Engineer: Before any changes, what does the binder cover on the target?

Analyst: The target is a cupin domain-containing protein from Pseudomonadota, and the binder is a nanobody. The covered surface is mostly greasy: prolines, a methionine, phenylalanines and a tryptophan, spread over strands and loops. Along one edge runs a polar loop with exposed backbone, next to a glutamate. Everything said here about structure and binding is estimated from computed models, and no experiment has tested it.

Engineer: These are the sequences, each numbered straight through from its first residue rather than by an antibody scheme.
Target: MNTTLSDTSAVADGLPHTTMTRAGTQPSMAGPSGFFTRLVRVDPLFPANENINASGAYVTFEPGARSAWHTHPCGQHLVVTSGVGLTQEWGKPVQEIRPGDVIWCPPGVKHWHGAAPGTAMTHLAITGTTAHGKNVEWLEKVSDEQYNAR
Starting nanobody: QVQLQESGGGLVQAGGSLRLSCAASGGTSSIYVEGWFRQAPGKEREFVAASFFNNILTYYADSVRGRFTISRDNAKNTVYLEMNSLKPEDTAVYYCAAGRKPSSGFPEPSSYDFWGQGTQVTVSS

Backbone model:
């Protein structure tokens, strides 16, 4: 259980302590159909905080599932943890990604990612965040023609 | 329990900007989704923007994409809606909402457990 500590300039000192969020205690979420094609599951890990300006989540794509095209104002790292994935930068060919691959998505670069047609894929997403909390700009969905282009 | 209080509404001319605030108090530790909805006279309440898991994921209705930004100040337990390039059709009462269950209902009001009283935004042409 996380315990809230009192702080501020006017009050008695509360020291910082480590915390643990136990696996399985945060609810997972289905990826909204407005921004994903087919079934996607998001399992949150941690929000950005004042010291580490990035959030974390696992995202699992069923076979053929993928995100919409999107950009990240502060970039995103993806680390593939299982399955076979696909990613594409606008104007470039679709690329296969596999467990252990690390993908850096720089700010402003339009891209998508998802699972290959025949297998699911899970990746860790570590996503940078602006001072206002924005971390993504969702664009149009990836059509079947785009998804299947090789 | 969780209480939500909107502020920052008002009258603004088309093309202008406004920032709404939603201060949360009470037992907020298990809030996993925060959203903004709006309702114009004679219309159903419609989804505007949502933030899941303290901004791990953010989403916007097509009608506001690129113009509105949902954000959060965690120290103040406050969610914001920054509205730019406002249009007369953005005129509505804006409601903040919060939920303990982030499951599949992000555009549906029934997926949110707590609601503010609303703040009026009027965009003149």
């Amino acid at each position: 259980m996380n315990t809230t500590l009192s702080d501020t300039s006017a009050v008695a000192d509360g020291l910082p302590h480590t915390t643990m969020t136990r696996a399985g205690t945060q609810p997972s979420m289905a990826g909204p159909s407005g921004f994903f094609t087919r079934l996607v599951r998001v399992d949150p890990l941690f929000p950005a905080n004042e010291n580490i300006n990035a959030s974390g989540a696992y995202v699992t794509f069923e076979p053929g599932a993928r995100s919409a095209w999107h950009t990240h104002p502060c970039g995103q790292h993806l680390v593939v943890t299982s399955g076979v994935g696909l990613t594409q930068e606008w104007g470039k060919p679709v690329q296969e990604i596999r467990p252990g691959d690390v993908i850096w998505c720089p700010p402003g670069v339009k891209h998508w990612h998802g699972a290959a047609p025949g297998t699911a894929m899970t990746h860790l997403a570590i996503t940078g965040t602006t001072a206002h909390g924005k971390n993504v700009e969702w664009l149009e969905k990836v059509s079947d023609e785009q998804y299947n282009a090789r | 329990q969780v209480q939500l209080q909107e502020s920052g509404g008002g009258l603004v001319q088309a093309g202008g900007s406004l920032r709404l605030s939603c201060a949360a108090s009470g037992g907020t530790s298990s809030i996993y989704v925060e959203g903004w909805f709006r309702q114009a006279p004679g219309k159903e309440r419609e989804f505007v923007a949502a933030s899941f898991f303290n901004n791990i994921l953010t989403y916007y209705a097509d009608s506001v994409r690129g113009r509105f930004t949902i954000s959060r100040d965690n120290a103040k337990n406050t969610v914001y809606l920054e509205m730019n390039s406002l249009k007369p059709e953005d005129t509505a009462v804006y409601y903040c909402a919060a939920g303990r269950k982030p499951s599949s209902g992000f555009p549906e009001p029934s997926s949110y457990d707590f609601w503010g009283q609303g703040t009026q935004v009027t965009v003149s042409s």
The first variant is Phe52Thr/Asn55Phe/Leu57Met, all in the binder's CDR2. What do the old residues do?

Analyst: Phe52 packs against the target's Met29, and Leu57 against Met29 and Val42. Asn55 uses its side chain to hydrogen-bond the backbone of Gly133, while its own backbone bonds to Asn135. The variant scores far below the starting design, which stays the incumbent. The model finds no reliable placement for the new side chains, so there are no new contacts to interpret. With three mutations together, the blame can't be assigned yet.

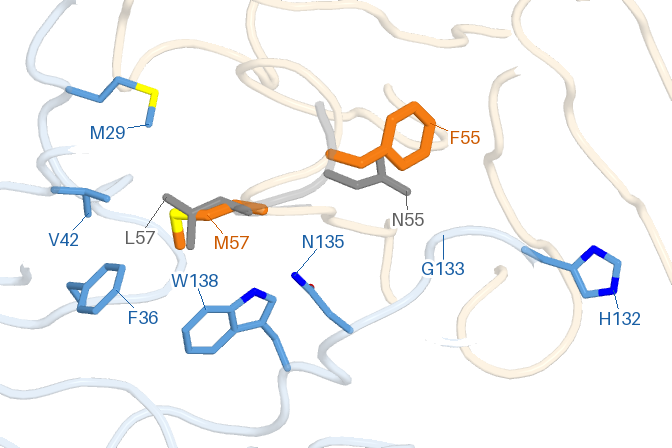
Asn55Phe and Leu57Met in close-up, old side chains gray and new ones orange, with the target's Met29, Phe36, Val42, His132, Gly133, Asn135 and Trp138 in blue. These views use one predicted model apiece and draw its polar contacts as dashes; the text counts only contacts that most of the models share.

Engineer: Next is Pro102Thr, in CDR3. The proline rests on the target's Pro27. Does threonine do as well there?

Analyst: It is predicted to bind more weakly, so the incumbent stands. Thr102 gains a side-chain hydrogen bond to the backbone of Ser28 and touches Met29, but contact with Pro27 is gone. Elsewhere, the binder's Ile56 loses its packing on Phe46 and Pro47. A plausible reading is that one new polar bond doesn't repay the lost greasy contact.

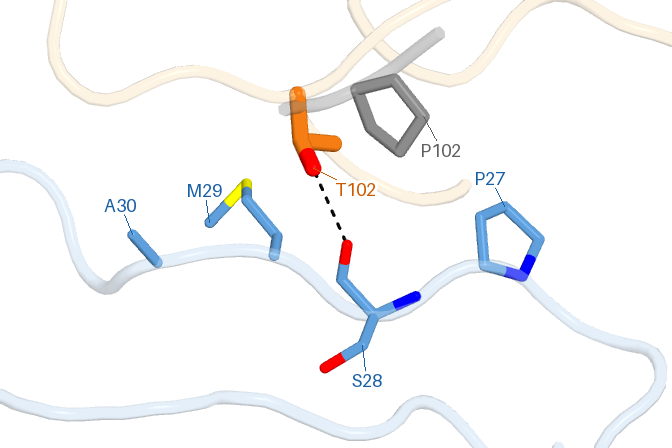
Pro102Thr in close-up, with the target's Pro27, Ser28, Met29 and Ala30.

Engineer: Leu57Met now stands alone. Leucine touches Met29 and Val42 on the target. What does methionine change?

Analyst: This variant scores above the starting design and becomes the incumbent. Met57 keeps Val42 and exchanges Met29 for Phe36, although the backbone hydrogen bond from Ile56 to Asn135 disappears. Methionine is longer and more flexible than leucine, which probably suits this greasy patch. The result also suggests that the first variant's trouble came from Phe52Thr, Asn55Phe or the two together.

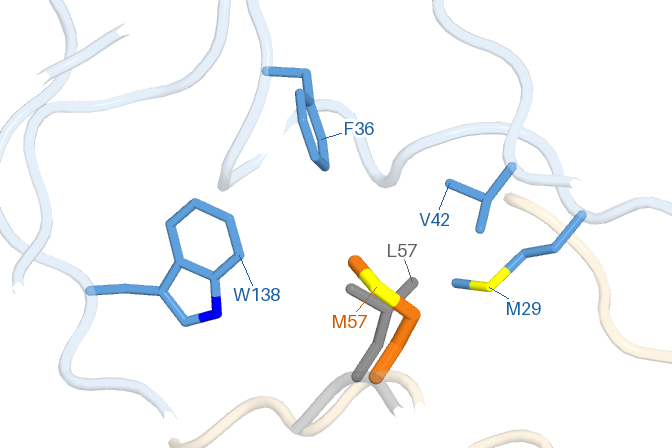
Leu57Met in close-up, with the target's Met29, Phe36, Val42 and Trp138.

Engineer: With Met57 in place, the mutation is Ser29Phe in CDR1. The serine has no lasting contact with the target. Can a large aromatic ring find one?

Analyst: Hardly: Phe29 only grazes the target's Thr3, and the variant is predicted to bind more weakly than the incumbent, which is kept. Two contacts vanish elsewhere, the hydrogen bond from Thr58 to Asn135 and the packing of Tyr59 on Met29. The ring seems to add bulk without gaining a real partner.

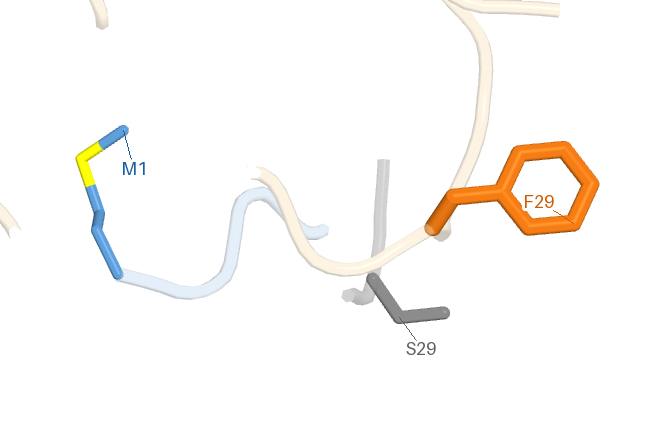
Ser29Phe in close-up, with the target's Met1.

Engineer: Pro102Thr comes up again, now beside Met57. In this incumbent the proline packs on both Pro27 and Met29. Does the new background alter the answer?

Analyst: No, the threonine again scores below the incumbent, which remains. Thr102 bonds to the backbone of Ser28 and packs on Ser28 and Met29, and Ile56 regains its backbone hydrogen bond to Asn135. Against that, Tyr59 loses Met29. In both backgrounds the swap costs the contact with Pro27, so that loss is the likeliest common cause.

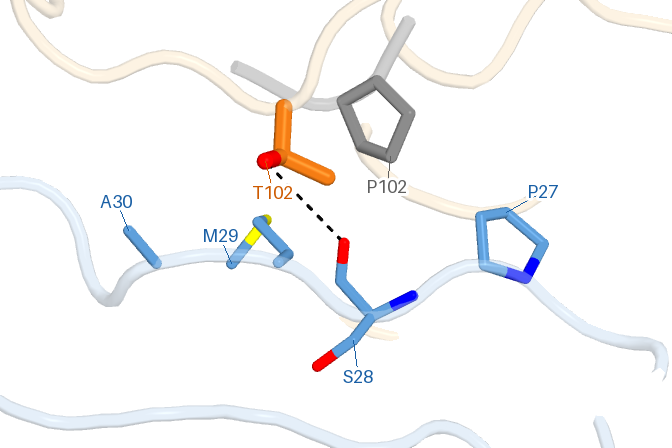
Pro102Thr in close-up on the Met57 background, with the target's Pro27, Ser28, Met29 and Ala30.

Engineer: Glu108Gln, further along CDR3, removes a negative charge. The glutamate has no steady contact. Does the charge matter?

Analyst: Not detectably. The variant scores level with the incumbent and isn't carried forward. Gln108 touches nothing on the target either, which fits a side chain lying away from the interface.

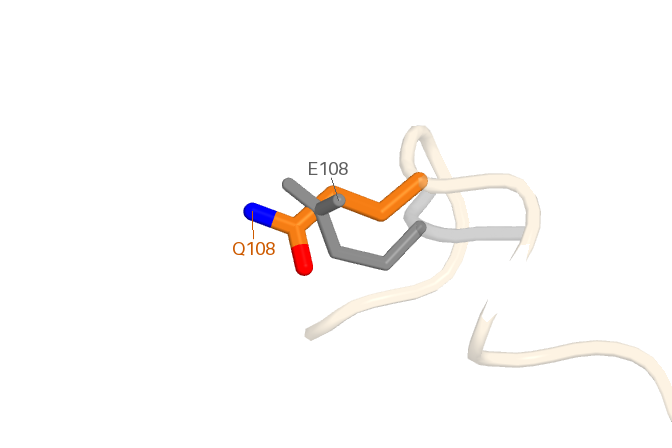
Glu108Gln in close-up, with no target residue near enough to be drawn.

Engineer: Right beside it, Pro107Glu replaces a rigid residue with a charged one. Pro107 doesn't touch the target. What happens?

Analyst: The prediction is tighter binding, and the variant takes over as the incumbent. Yet Glu107 makes no steady contact, and Tyr59 even loses its packing on Met29. The contacts don't explain the gain, so it is safer to record it than to build a rule on it.

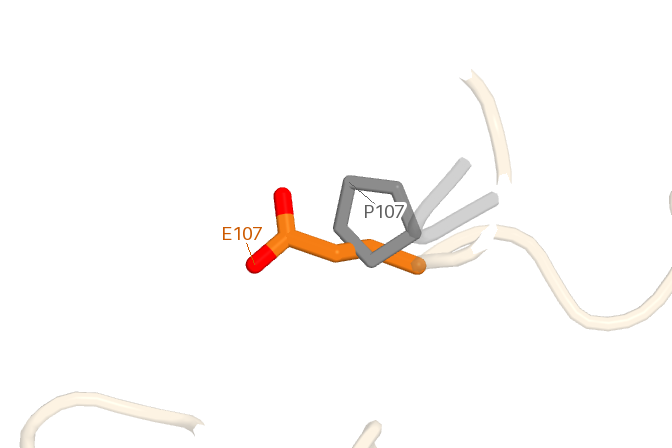
Pro107Glu in close-up, with no target residue near enough to be drawn.

Engineer: On that background, Ser30Lys puts a positive charge into CDR1, where the serine has no steady partner. Does the lysine find one?

Analyst: It doesn't, and the score is about equal to the incumbent's, so Ser30 stays. A long charged side chain with nothing to pair with can be expected to make little difference.

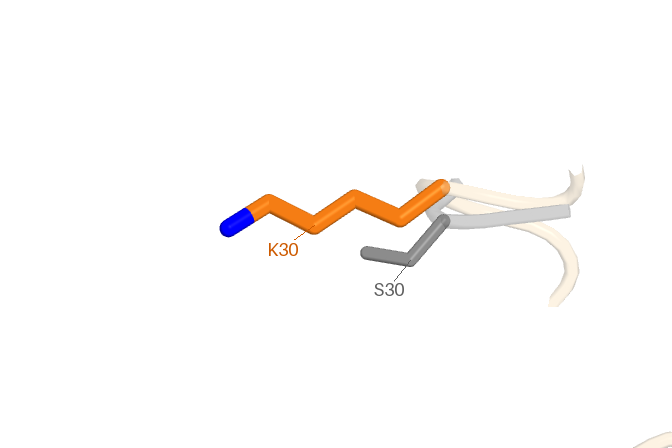
Ser30Lys in close-up, with no target residue near enough to be drawn.

Engineer: Ser29Phe returns, this time with Glu107 present. Ser29 still has no steady contact. Is the outcome the same as before?

Analyst: It is milder. The variant is predicted to bind about as well as the incumbent, where earlier it fell behind, and it isn't adopted. Phe29 just brushes the target's Asn2, and this time no other contacts are lost, which may be why the penalty is absent.

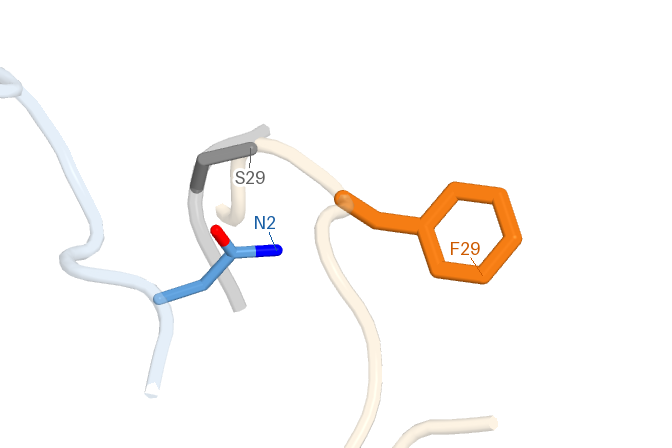
Ser29Phe in close-up, the old binder laid onto the new pose, with the target's Asn2.

Engineer: Now a triple in CDR2: Phe53His/Asn54Ala/Thr58His. What is at stake?

Analyst: A good deal of contact. Phe53 packs on the target's Pro27, Met29 and Pro44, and Asn54 on Pro47. Thr58 hydrogen-bonds to Asn135 and, through its backbone, to Trp138. The variant lands far below the incumbent, which is retained. No trustworthy pose emerges, so the new contacts are unknown and the three mutations can't be separated.

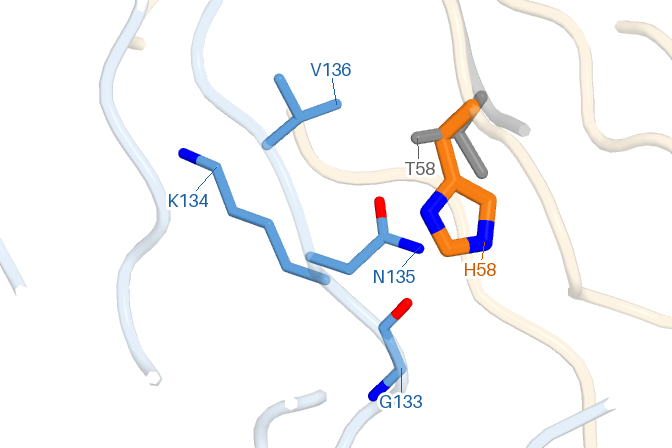
Thr58His in close-up, with the target's Gly133, Lys134, Asn135 and Val136.

Engineer: Asn55Thr tests one CDR2 position by itself. The asparagine's side chain bonds to the backbone of Gly133, and its backbone to Asn135. Can a smaller polar residue stand in?

Analyst: Binding is predicted to be much weaker, and the incumbent holds. Thr55 keeps the backbone bond to Asn135 but loses the side-chain bond to Gly133. Thr58 also drops its bond to Asn135, and Phe106 its packing on Phe35, while Ile56 gains a backbone bond to Asn135. Threonine lacks asparagine's amide group, and that is probably what this polar loop misses.

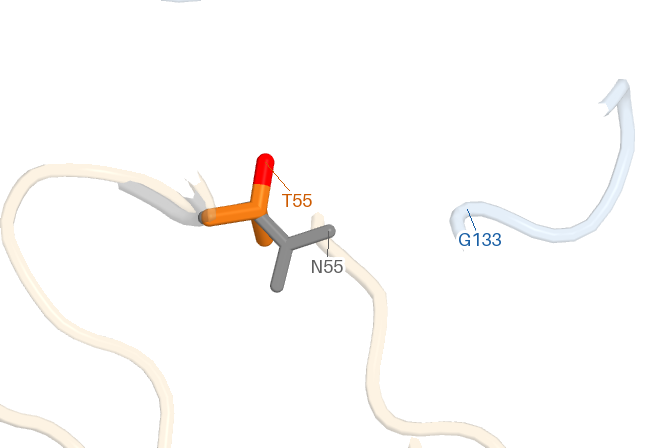
Asn55Thr in close-up, with the target's Gly133.

Engineer: Ser111Thr, near the end of CDR3, adds a single methyl group to a residue without steady contacts. Any effect?

Analyst: None worth acting on: the variant ties with the incumbent, which stays. Thr111 doesn't reach the target either, so a small change there has little to act on.

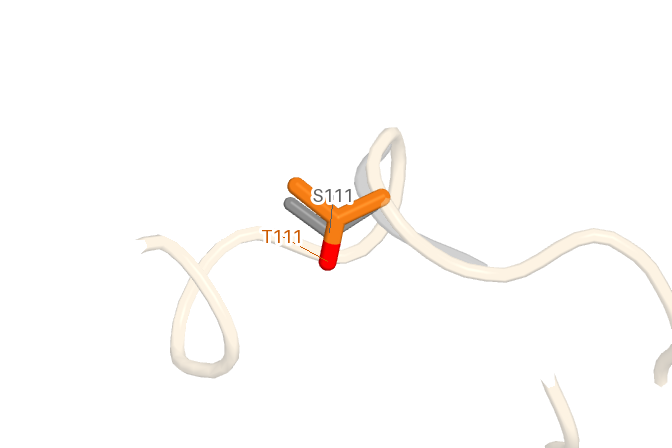
Ser111Thr in close-up, with no target residue near enough to be drawn.

Engineer: Tyr59Val, in CDR2, takes away an aromatic ring that packs on the target's Pro32, Phe35 and Trp138. How much does the ring matter?

Analyst: A great deal, by this estimate. The variant scores far below the incumbent and is dropped. Val59 holds on to Phe35 alone. Thr58 loses both its hydrogen bonds, to Asn135 and Trp138, and Ile56 loses Pro47. New contacts from Met57 to Pro32 and from Ile56 to Asn135 don't make up for it. Valine is probably too small to cover what the ring covers.

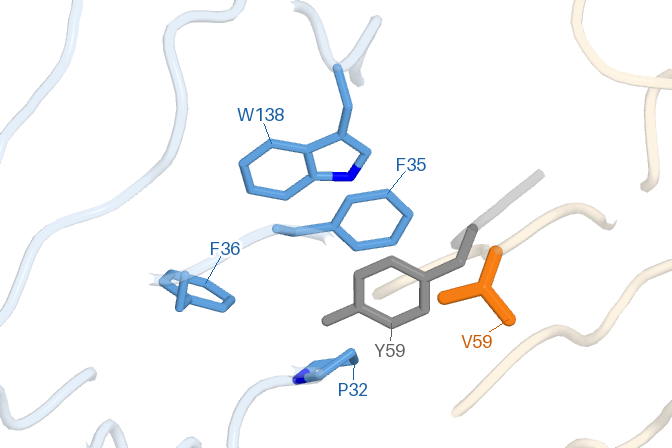
Tyr59Val in close-up, with the target's Pro32, Phe35, Phe36 and Trp138.

Engineer: The next variant is Ser29Phe/Ser30Lys/Tyr112Leu, two mutations in CDR1 and one in CDR3. None of the old residues has a steady contact. What does the combination do?

Analyst: It is predicted to bind more tightly and becomes the incumbent. Lys30 now packs on the target's Asn2, Phe29 and Leu112 touch nothing steadily, and Phe106 loses Phe35. On the previous incumbent, Ser29Phe and Ser30Lys each made no difference alone. The gain may therefore come from Tyr112Leu, which has no test of its own, or from the mutations acting together.

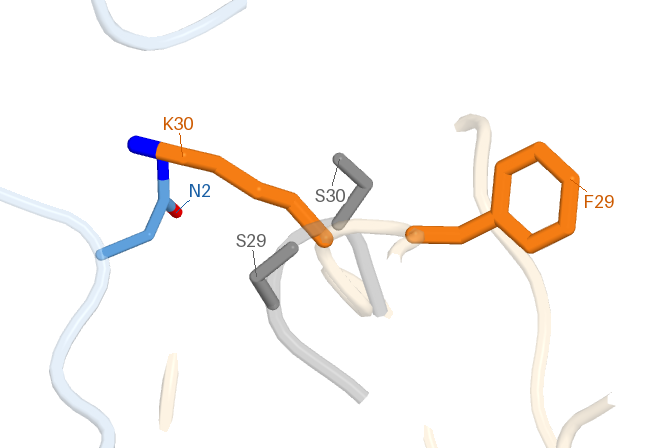
Ser29Phe and Ser30Lys in close-up, with the target's Asn2.

Engineer: Then Lys30Ser/Phe53Ala/Gly105Asp. Lys30 packs on Asn2, Phe53 on Pro27, Met29 and Pro44, and Gly105 on nothing steady. Where does this one fall?

Analyst: Level with the incumbent, which is kept. Ser30 and Asp105 make no steady contact, and Ala53 keeps only Pro44. Arg65 gives up its salt bridge with the target's Glu137 but packs on Leu139, while Phe52 gains Pro44 and Tyr60 gains Lys134. These new contacts may offset the losses, though the mutations' separate effects remain hidden.

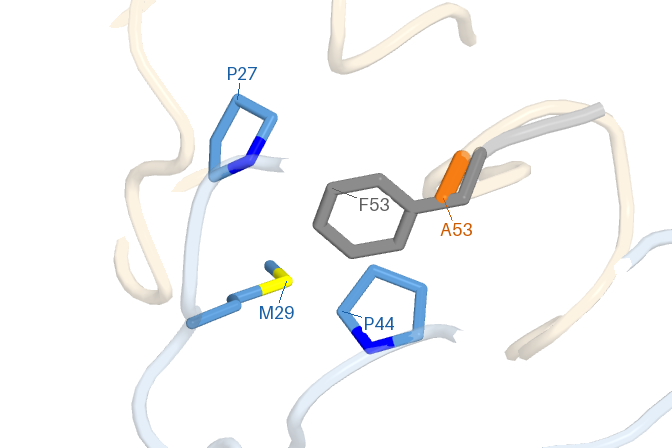
Phe53Ala in close-up, with the target's Pro27, Met29 and Pro44.

Engineer: Which design is best overall, then?

Analyst: The incumbent carrying Ser29Phe, Ser30Lys, Leu57Met, Pro107Glu and Tyr112Leu. It is predicted to bind far more tightly than the starting nanobody, with a confidently modelled interface.
Final nanobody: QVQLQESGGGLVQAGGSLRLSCAASGGTFKIYVEGWFRQAPGKEREFVAASFFNNIMTYYADSVRGRFTISRDNAKNTVYLEMNSLKPEDTAVYYCAAGRKPSSGFEEPSSLDFWGQGTQVTVSS

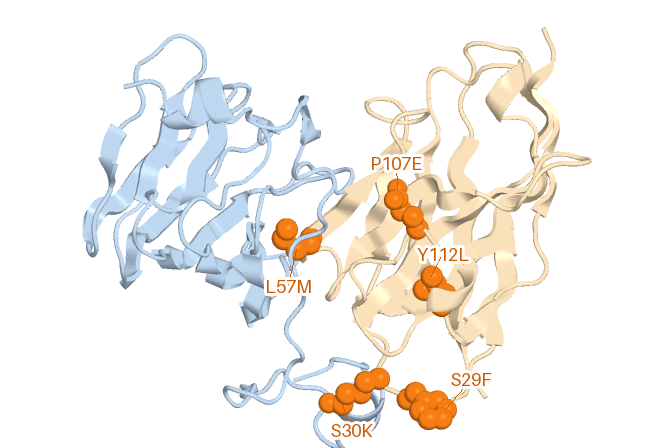
The whole final complex, target pale blue and binder pale orange, with the side chains that differ from the start as orange spheres.

Engineer: What does this target want from a binder?

Analyst: The predictions favor a greasy CDR2 with a few exact polar contacts. Position 59 needs a large aromatic ring against Pro32, Phe35 and Trp138; valine falls well short. Position 55 needs asparagine, whose side chain reaches the backbone of Gly133; threonine fails alone, and phenylalanine fails in company. At 57, methionine beats leucine, with Val42 as its constant partner. At 102, proline against Pro27 is favored over threonine.

Other positions are less certain. Phe52 packs on Met29, but its replacement was tried only alongside Asn55Phe. Phe53 makes broad contact, yet alanine is tolerated within a triple. Thr58 bonds to Asn135 and Trp138, and it is prudent to keep it, though its one replacement came in a group. Ile56, against Pro44, Phe46 and Pro47, and Arg65, beside Glu137, look useful from their contacts alone, since neither was varied.

What to avoid is shrinking the ring at 59, losing the asparagine at 55, or trading greasy contact at 102 for a lone hydrogen bond. Away from the interface, at 108 and 111, small changes do little. The gains involving 107 and 112 are worth keeping, but the contacts give no reason for them.